Researcher: The site on this acyl carrier protein, from Pseudomonadota, mixes nonpolar side chains with acidic and basic ones across helices and loops. A binder has to cover the greasy parts without stranding a charge away from water. Ours is a nanobody, numbered sequentially along the chain rather than by an antibody scheme.

The target sequence is: MEQVIDKALSDEAIVALLKRAYQFAKPEQADAAGRLTLDSTVESLGIDSLAALEMSGFVEEELDLHFQDDELVAIRSMRDLATLMRKHLDRRH

The starting nanobody is: QVQLVESGGGLVQPGRSLRLSCAASGYTRRLGLVAWYRQAPGKQRELVASIILEDITNYADSVKGRFTISRDNGKNTVYLQMNSLKPEDTAVYYCNVVNRGYWGQGTQVTVSS

Structure prediction before any mutation:
């Protein structure tokens, strides 16, 4: 039962959502958005403080989550953000 | 309080189509991650399809090409269009708002000669 629920939020779905969040934050970087993977780093994507806020806000709004400031400052890669997303979604069950 | 209501189930012959709806009430924001699951008697509940936004979709292999998940942003409703139904699709179908952990009561789909 719980393993089936976990499959609803696949790595592929997370990457697709994060590409949209990145496009929202940096609309002129379509090529970079297309290459985004879970191994992409905040640095390699050129994510500054404003883009980080916009990306996290996009995810928070779409999934109705609230990330803490200390959680956000610890993020260095898209995998870190994906892990944080799953952590918050797991708290909902 | 959010309430999910599934509808559209029924008894149909193989090869026919049904369209299931999952309507949320009491919720003023966009539904996040929504999934359709199904459970046949004596089997585990299994994922059928899921959607984020309008177009980030995923399907179980057994339904690819036959089922389509979609959403109506203006009505907070998610749909499952089920074409070319087979007896193996017989189950209770549930919608689930994954980010909220809400489940509907389910709607029965029976595909039988």
């Amino acid at each position: 039962m719980e393993q089936v629920i976990d499959k609803a939020l696949s790595d592929e779905a997370i990457v697709a959502l994060l590409k949209r969040a990145y496009q929202f934050a940096k609309p002129e970087q379509a090529d970079a958005a297309g290459r985004l993977t879970l191994d992409s780093t905040v640095e390699s994507l050129g994510i500054d403080s404003l883009a980080a806020l916009e990306m996290s806000g996009f995810v928070e709004e779409e999934l109705d989550l609230h990330f803490q400031d200390d959680e956000l400052v610890a993020i260095r890669s898209m995998r870190d953000l994906a892990t944080l997303m799953r952590k918050h979604l797991d708290r909902r069950h | 309080q959010v309430q999910l209501v599934e509808s559209g189930g029924g008894l149909v012959q193989p090869g026919r189509s049904l369209r299931l709806s999952c309507a949320a009430s009491g919720y003023t924001r966009r539904l996040g991650l929504v999934a359709w699951y199904r459970q046949a008697p004596g089997k585990q509940r299994e994922l059928v399809a899921s959607i984020i936004l309008e177009d980030i979709t995923n399907y179980a292999d057994s339904v690819k090409g036959r089922f389509t998940i979609s959403r109506d942003n203006g009505k907070n409703t998610v749909y499952l269009q089920m074409n070319s139904l087979k007896p193996e699709d017989t189950a209770v179908y549930y919608c689930n708002v994954v980010n909220r952990g809400y489940w509907g009561q389910g709607t029965q789909v029976t595909v039988s000669s």

Modeller: Every structure and binding effect we discuss is computed, and none is measured at the bench. Each step makes a mutation in the template, meaning the best design so far.

Researcher: Take L to N at position 31, in the binder's CDR1. If that variant were built, would it beat the starting design?

Modeller: Probably not; it is predicted to fall short. Leucine only grazes target E62, while asparagine rests against it and forms a hydrogen bond. That bond may not repay the cost of stripping water from the polar groups.

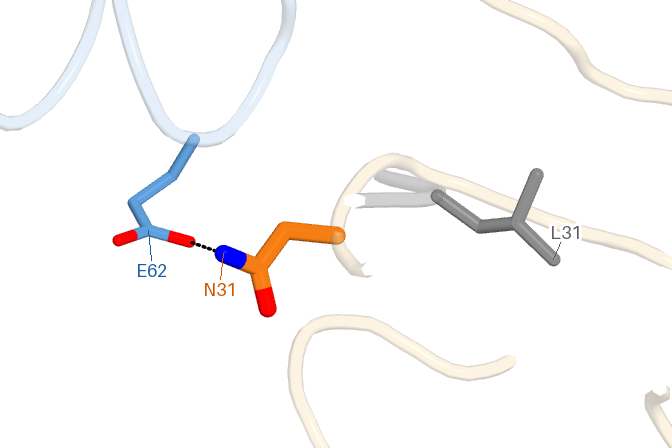
L to N at position 31 beside target E62, with the old side chain gray, the new one orange and target residues blue. Only one of the repeated predictions is pictured each time, with dashes for its possible hydrogen bonds; a bond that most other predictions lack is treated as absent in the text.

Researcher: Would L to Y at position 53, in CDR2, raise or lower binding?

Modeller: Lower it, most likely. Leucine lies against target R20 and E62, and tyrosine trades E62 for L17. Binder I56 loses its own contact with L17, though binder R29 reaches target E61. The larger ring may crowd its neighbour.

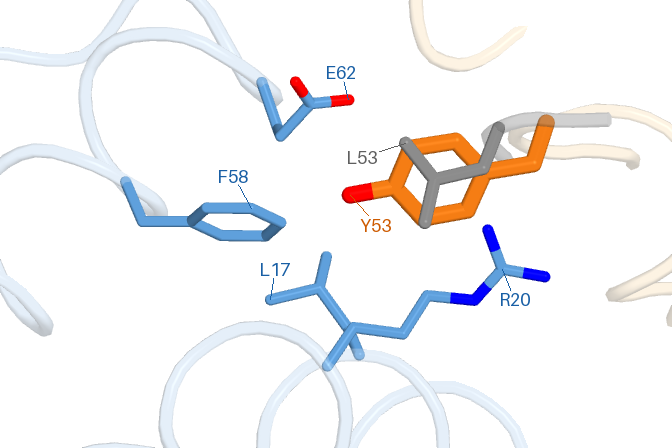
L to Y at position 53, with target L17, R20, F58 and E62.

Researcher: Could V to F at position 98, in CDR3, give a tighter hold?

Modeller: No, the predicted hold stays similar. Valine skims target I5 and A8, whereas phenylalanine presses on both, plus V4 and H93. Binder R29 also meets target D64, and binder I56 meets target R20. The added contact brings no evident benefit.

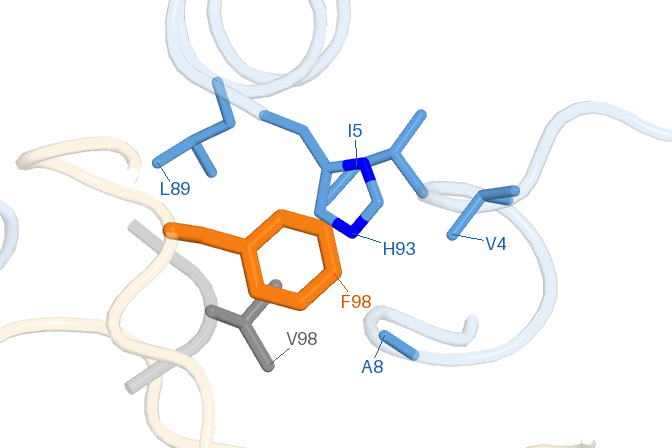
V to F at position 98, with target V4, I5, A8, L89 and H93.

Researcher: Would you expect I to D at position 52, in CDR2, to destabilise the complex?

Modeller: Yes, it is predicted to be far less stable. Isoleucine sits against target L17, and with aspartate the binder has no reliable placement. A charge is presumably costly against that nonpolar surface.

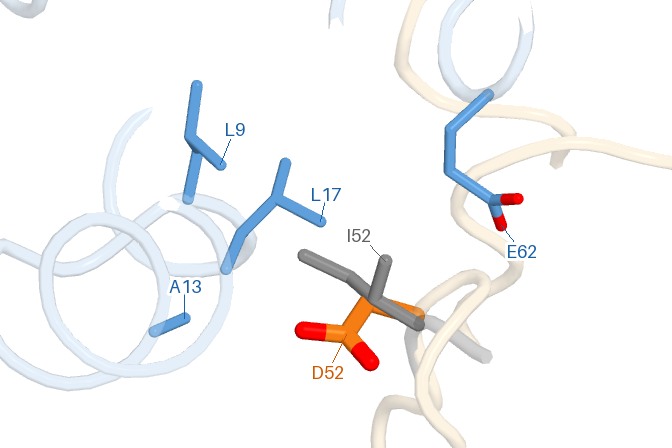
I to D at position 52, laid onto the template's pose, with target L9, A13, L17 and E62.

Researcher: With G to R at position 32, in CDR1, would the complex be more or less stable?

Modeller: Less stable, by prediction. Glycine hardly reaches target E62. Arginine forms salt bridges with target E61 and E62, but binder R30 loses its bridge to E62. The new side chain may displace an existing partner in a spot with little room.

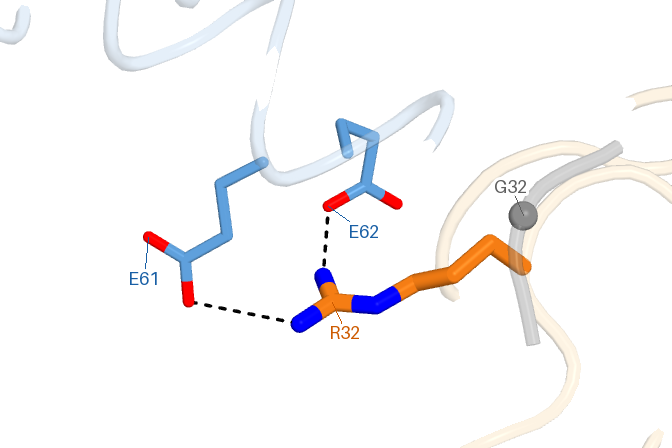
G to R at position 32, with target E61 and E62.

Researcher: What's the binding verdict on L to G at position 53?

Modeller: Indifferent: no real change is predicted. Leucine's packing against target R20 and E62 dwindles to a faint touch on E62, while binder I56 picks up R20. This CDR2 position seems to tolerate losing its side chain better than gaining a ring.

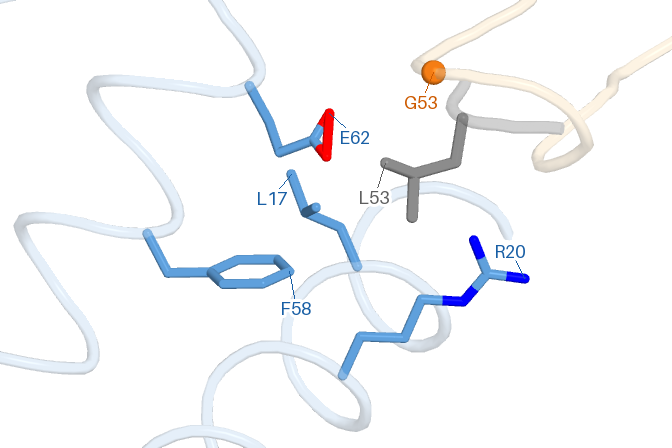
L to G at position 53, with target L17, R20, F58 and E62.

Researcher: Would a variant with A to S at position 35, at the end of CDR1, outdo the template?

Modeller: Probably not; it is expected to bind less well. Both residues merely brush target A8, so the contacts don't explain the drop.

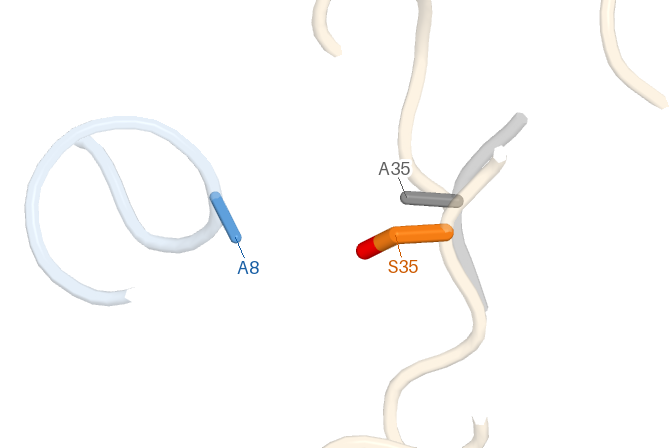
A to S at position 35, with target A8.

Researcher: Should D to R at position 55, in CDR2, raise or lower binding?

Modeller: Lower it sharply, the prediction says. Aspartate forms a salt bridge with target R20, and the arginine variant cannot be placed with confidence. Reversing the charge plausibly turns attraction into repulsion.

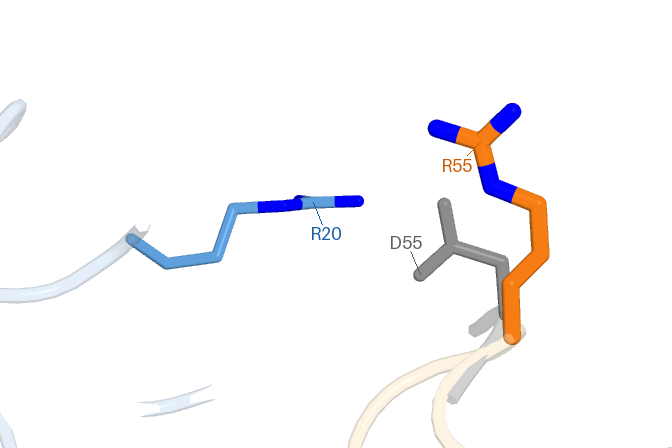
D to R at position 55, with target R20.

Researcher: Could L to R at position 33, in CDR1, tighten the hold?

Modeller: No, the modelled hold is looser. Leucine covers target A8 and L9. Arginine keeps L9 and makes a backbone-to-backbone hydrogen bond with target E62, and the binder shifts. Binder R45 and W103 reach target V4, binder E54 pairs with target R20, and binder L47 leaves target A8. This nonpolar stretch of loop probably suits leucine better than a long, charged side chain.

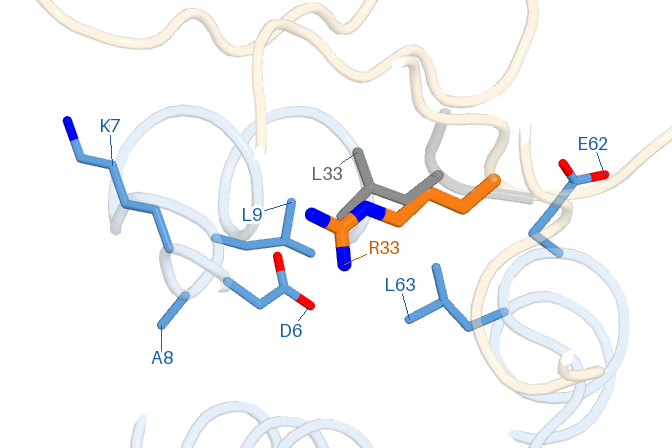
L to R at position 33, with target D6, K7, A8, L9, E62 and L63.

Researcher: Would V to A at position 98 destabilise the complex?

Modeller: Yes, that is the prediction. Valine's light contact with target I5 and A8 gives way to a hydrogen bond from the alanine backbone to target H93. Since phenylalanine is tolerated, this CDR3 position may need a minimum of nonpolar bulk.

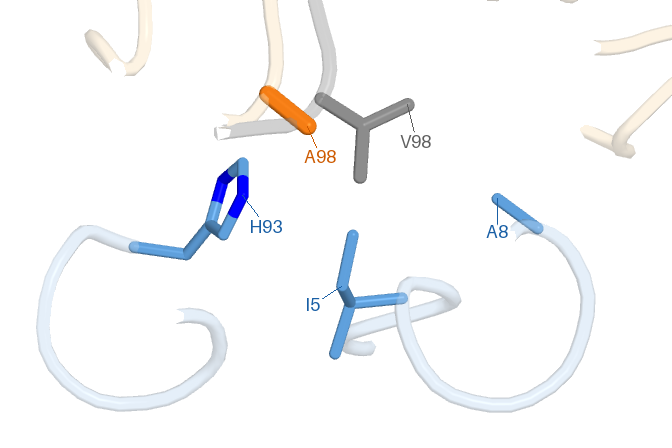
V to A at position 98, with target I5, A8 and H93.

Researcher: If I to T at position 52 went in, would the complex be more or less stable?

Modeller: Much less stable, as computed. No trustworthy pose emerges once threonine replaces the isoleucine against target L17. Threonine is also branched and uncharged, but smaller and polar, which suggests that this CDR2 position needs a properly hydrophobic side chain.

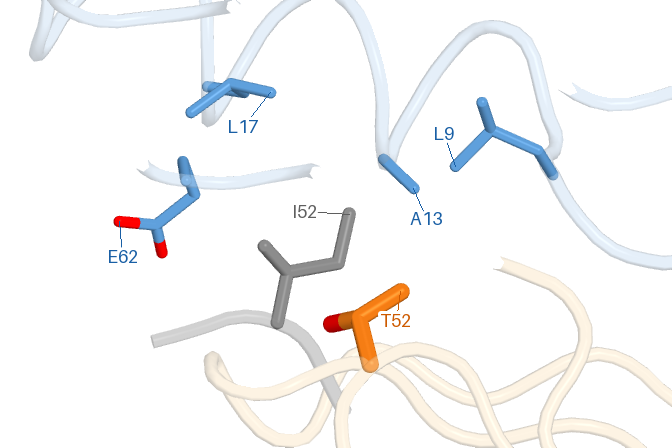
I to T at position 52, with target L9, A13, L17 and E62.

Researcher: What's the verdict on E to S at position 54, in CDR2?

Modeller: Favorable: stronger predicted binding, so this becomes the template. Neither residue holds a steady contact with the target, so the effect looks indirect. Binder R29 gains contact with target D64, binder N99 bonds to the backbone of D64, and binder I56 meets target R20. Meanwhile binder L53 and N99 lose their packing against target E62 and L63, respectively. Removing a negative charge near an acidic surface may help.

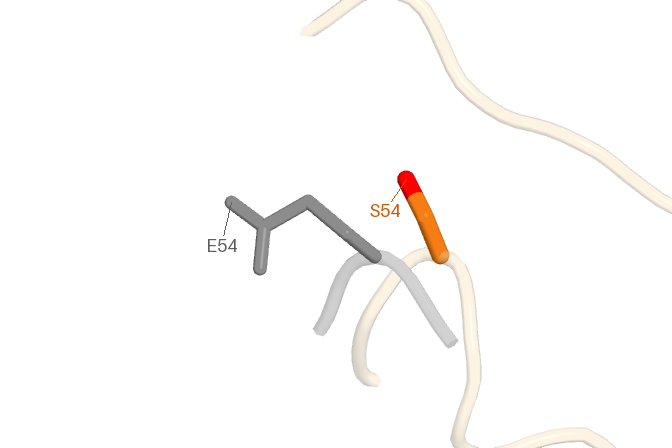
E to S at position 54, with no target residue close enough to draw.

Researcher: Would adding N to S at position 99, in CDR3, beat that new template?

Modeller: Most likely, yes, by prediction, and it is carried forward together with S54. Both residues hydrogen-bond to the backbone of target L63 and D64 and lie against D64. Serine gives up target L65, and the contacts of binder R29 with target D64 and binder I56 with target R20 lose their packing. The shorter side chain may make the same bonds with less strain.

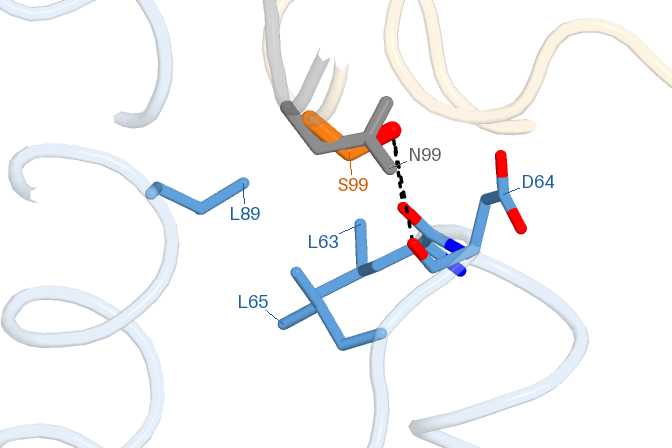
N to S at position 99, with target L63, D64, L65 and L89.

Researcher: Next door, would R to G at position 100 raise or lower binding?

Modeller: It is expected to lower it. Arginine's salt bridge to target D64 goes, leaving glycine just within reach of target R92. Binder S54 gains hydrogen bonds to target R20 and E62, but binder D55 and R30 lose their salt bridges to those residues, and binder I52 leaves target L9. The charge pair may help hold the wider interface in register.

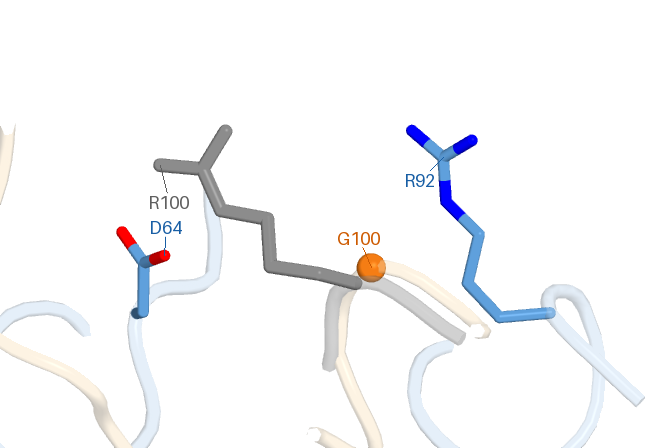
R to G at position 100, with target D64 and R92.

Researcher: Could G to L at position 32 give a firmer grip?

Modeller: No, the predicted grip is far looser. Glycine grazes target E62 and L63, while leucine pushes against L63 and D64. Binder L33 loses target A8 and L89, binder Y37 moves its hydrogen bond from the backbone of target D6 to that of V4, and binder L47 meets target K7. With arginine also unfavorable, this CDR1 position seems to need glycine's small size or flexibility.

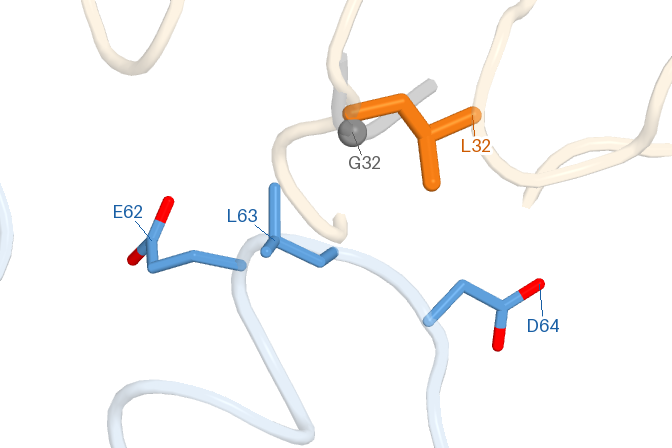
G to L at position 32, with target E62, L63 and D64.

Researcher: Do you expect D to Y at position 55 to destabilise the complex?

Modeller: Yes, severely, in the model. Tyrosine hydrogen-bonds to target R20 and lies against it, but the salt bridge is gone. Binder framework residues Y37 and L47 also lose their hydrogen bonds to target D6. Taken with the arginine variant, this suggests that the negative charge itself matters.

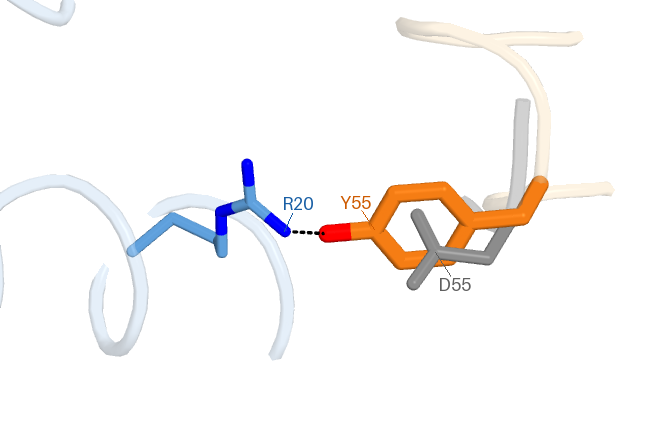
D to Y at position 55, with target R20.

Researcher: Would N to L at position 58, in CDR2, leave the complex more or less stable?

Modeller: Less stable, as modelled. Asparagine lightly touches target A8 and S10, whereas leucine settles on L9 and S10. Binder I56 gains target R20, but binder I52 loses target L9, so leucine may be competing for surface that is already covered.

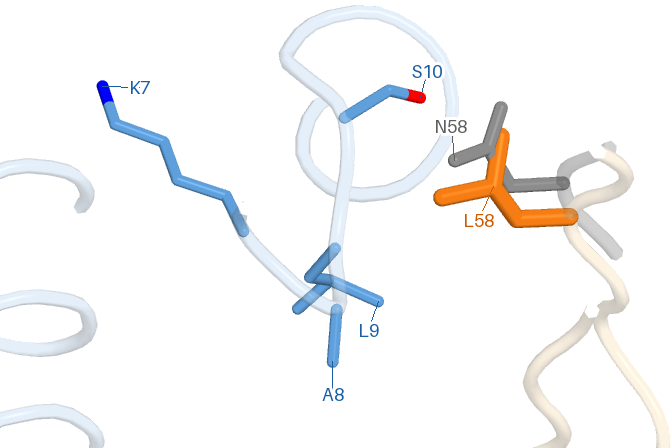
N to L at position 58, with target K7, A8, L9 and S10.

Researcher: What's the verdict on I to F at position 52?

Modeller: Unfavorable: much weaker predicted binding. In this template, isoleucine nestles among target L9, L17, E62 and L63. Phenylalanine swaps E62 for A13, and the binder moves. Binder L33 leaves target A8 and L9 for L63, binder R30 switches from target E62 to E61, and binder L47 meets target K7. Being hydrophobic is apparently not enough here, as the shape must fit too.

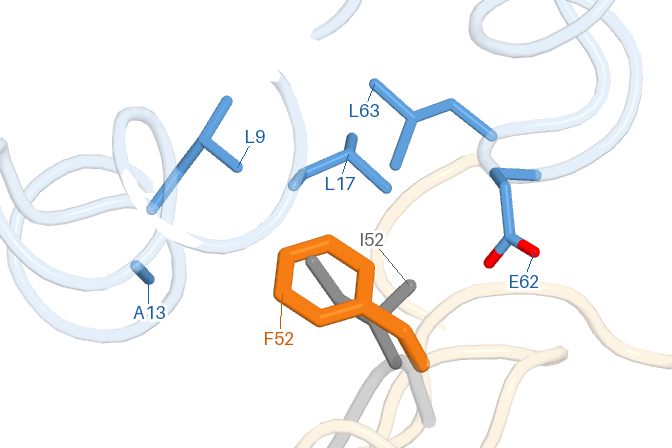
I to F at position 52, with target L9, A13, L17, E62 and L63.

Researcher: If a variant with Y to N at position 27, in CDR1, were built, would it beat the template?

Modeller: Probably not; the prediction puts it behind. Tyrosine hydrogen-bonds to target D64, while asparagine, probably too short, makes no lasting contact. Binder L53 gains target E61, and binder S54 bonds to target R20 and E62. Against that, binder R30 loses its bridge to target E62, binder I52 leaves target L9, and binder S99 loses its bond to target L63.

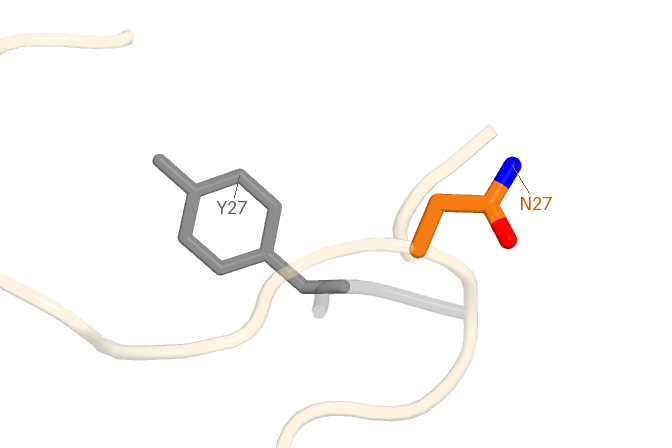
Y to N at position 27, with the old binder laid onto the new pose and no target residue close enough to draw.

Researcher: Which design comes out best overall?

Modeller: The one carrying E to S at position 54 and N to S at position 99. It is predicted to bind far better than the start, with moderate confidence in its modelled interface.

Its sequence is: QVQLVESGGGLVQPGRSLRLSCAASGYTRRLGLVAWYRQAPGKQRELVASIILSDITNYADSVKGRFTISRDNGKNTVYLQMNSLKPEDTAVYYCNVVSRGYWGQGTQVTVSS

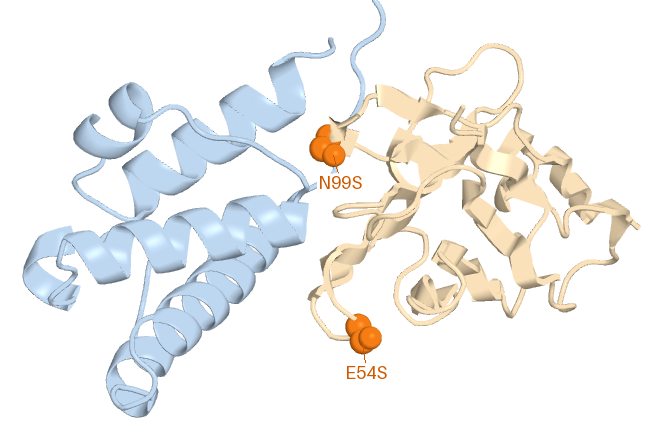
The whole final complex, with the target pale blue, the binder pale orange and the changed side chains, S54 and S99, as orange spheres.

Researcher: So what does this target want from a binder?

Modeller: The predictions favor a closely fitted nonpolar centre. Binder I52 sits against target L9, L17 and L63, and the charged, polar and aromatic replacements tried there all fare far worse. Binder L33 covers target A8, L9 and L89, and binder I56 covers target A13, A16 and L17. The binder's Y37, L47 and S50 hold the target loop around D6 and A8, though no mutation tests them or I56.

Around that centre, they favor complementary charges: binder D55 for target R20, binder R30 for target E62, and binder R29 and R100 for target D64, which also takes a hydrogen bond from binder Y27. Serine is preferred at binder position 99, where it bonds to the target backbone, and over glutamate at 54.

They disfavor bulk at binder position 32, a tyrosine at 53, losing the acid at 55, and shrinking 98 to alanine. Above all, they argue against adding a contact at the expense of the packing and salt bridges already in place.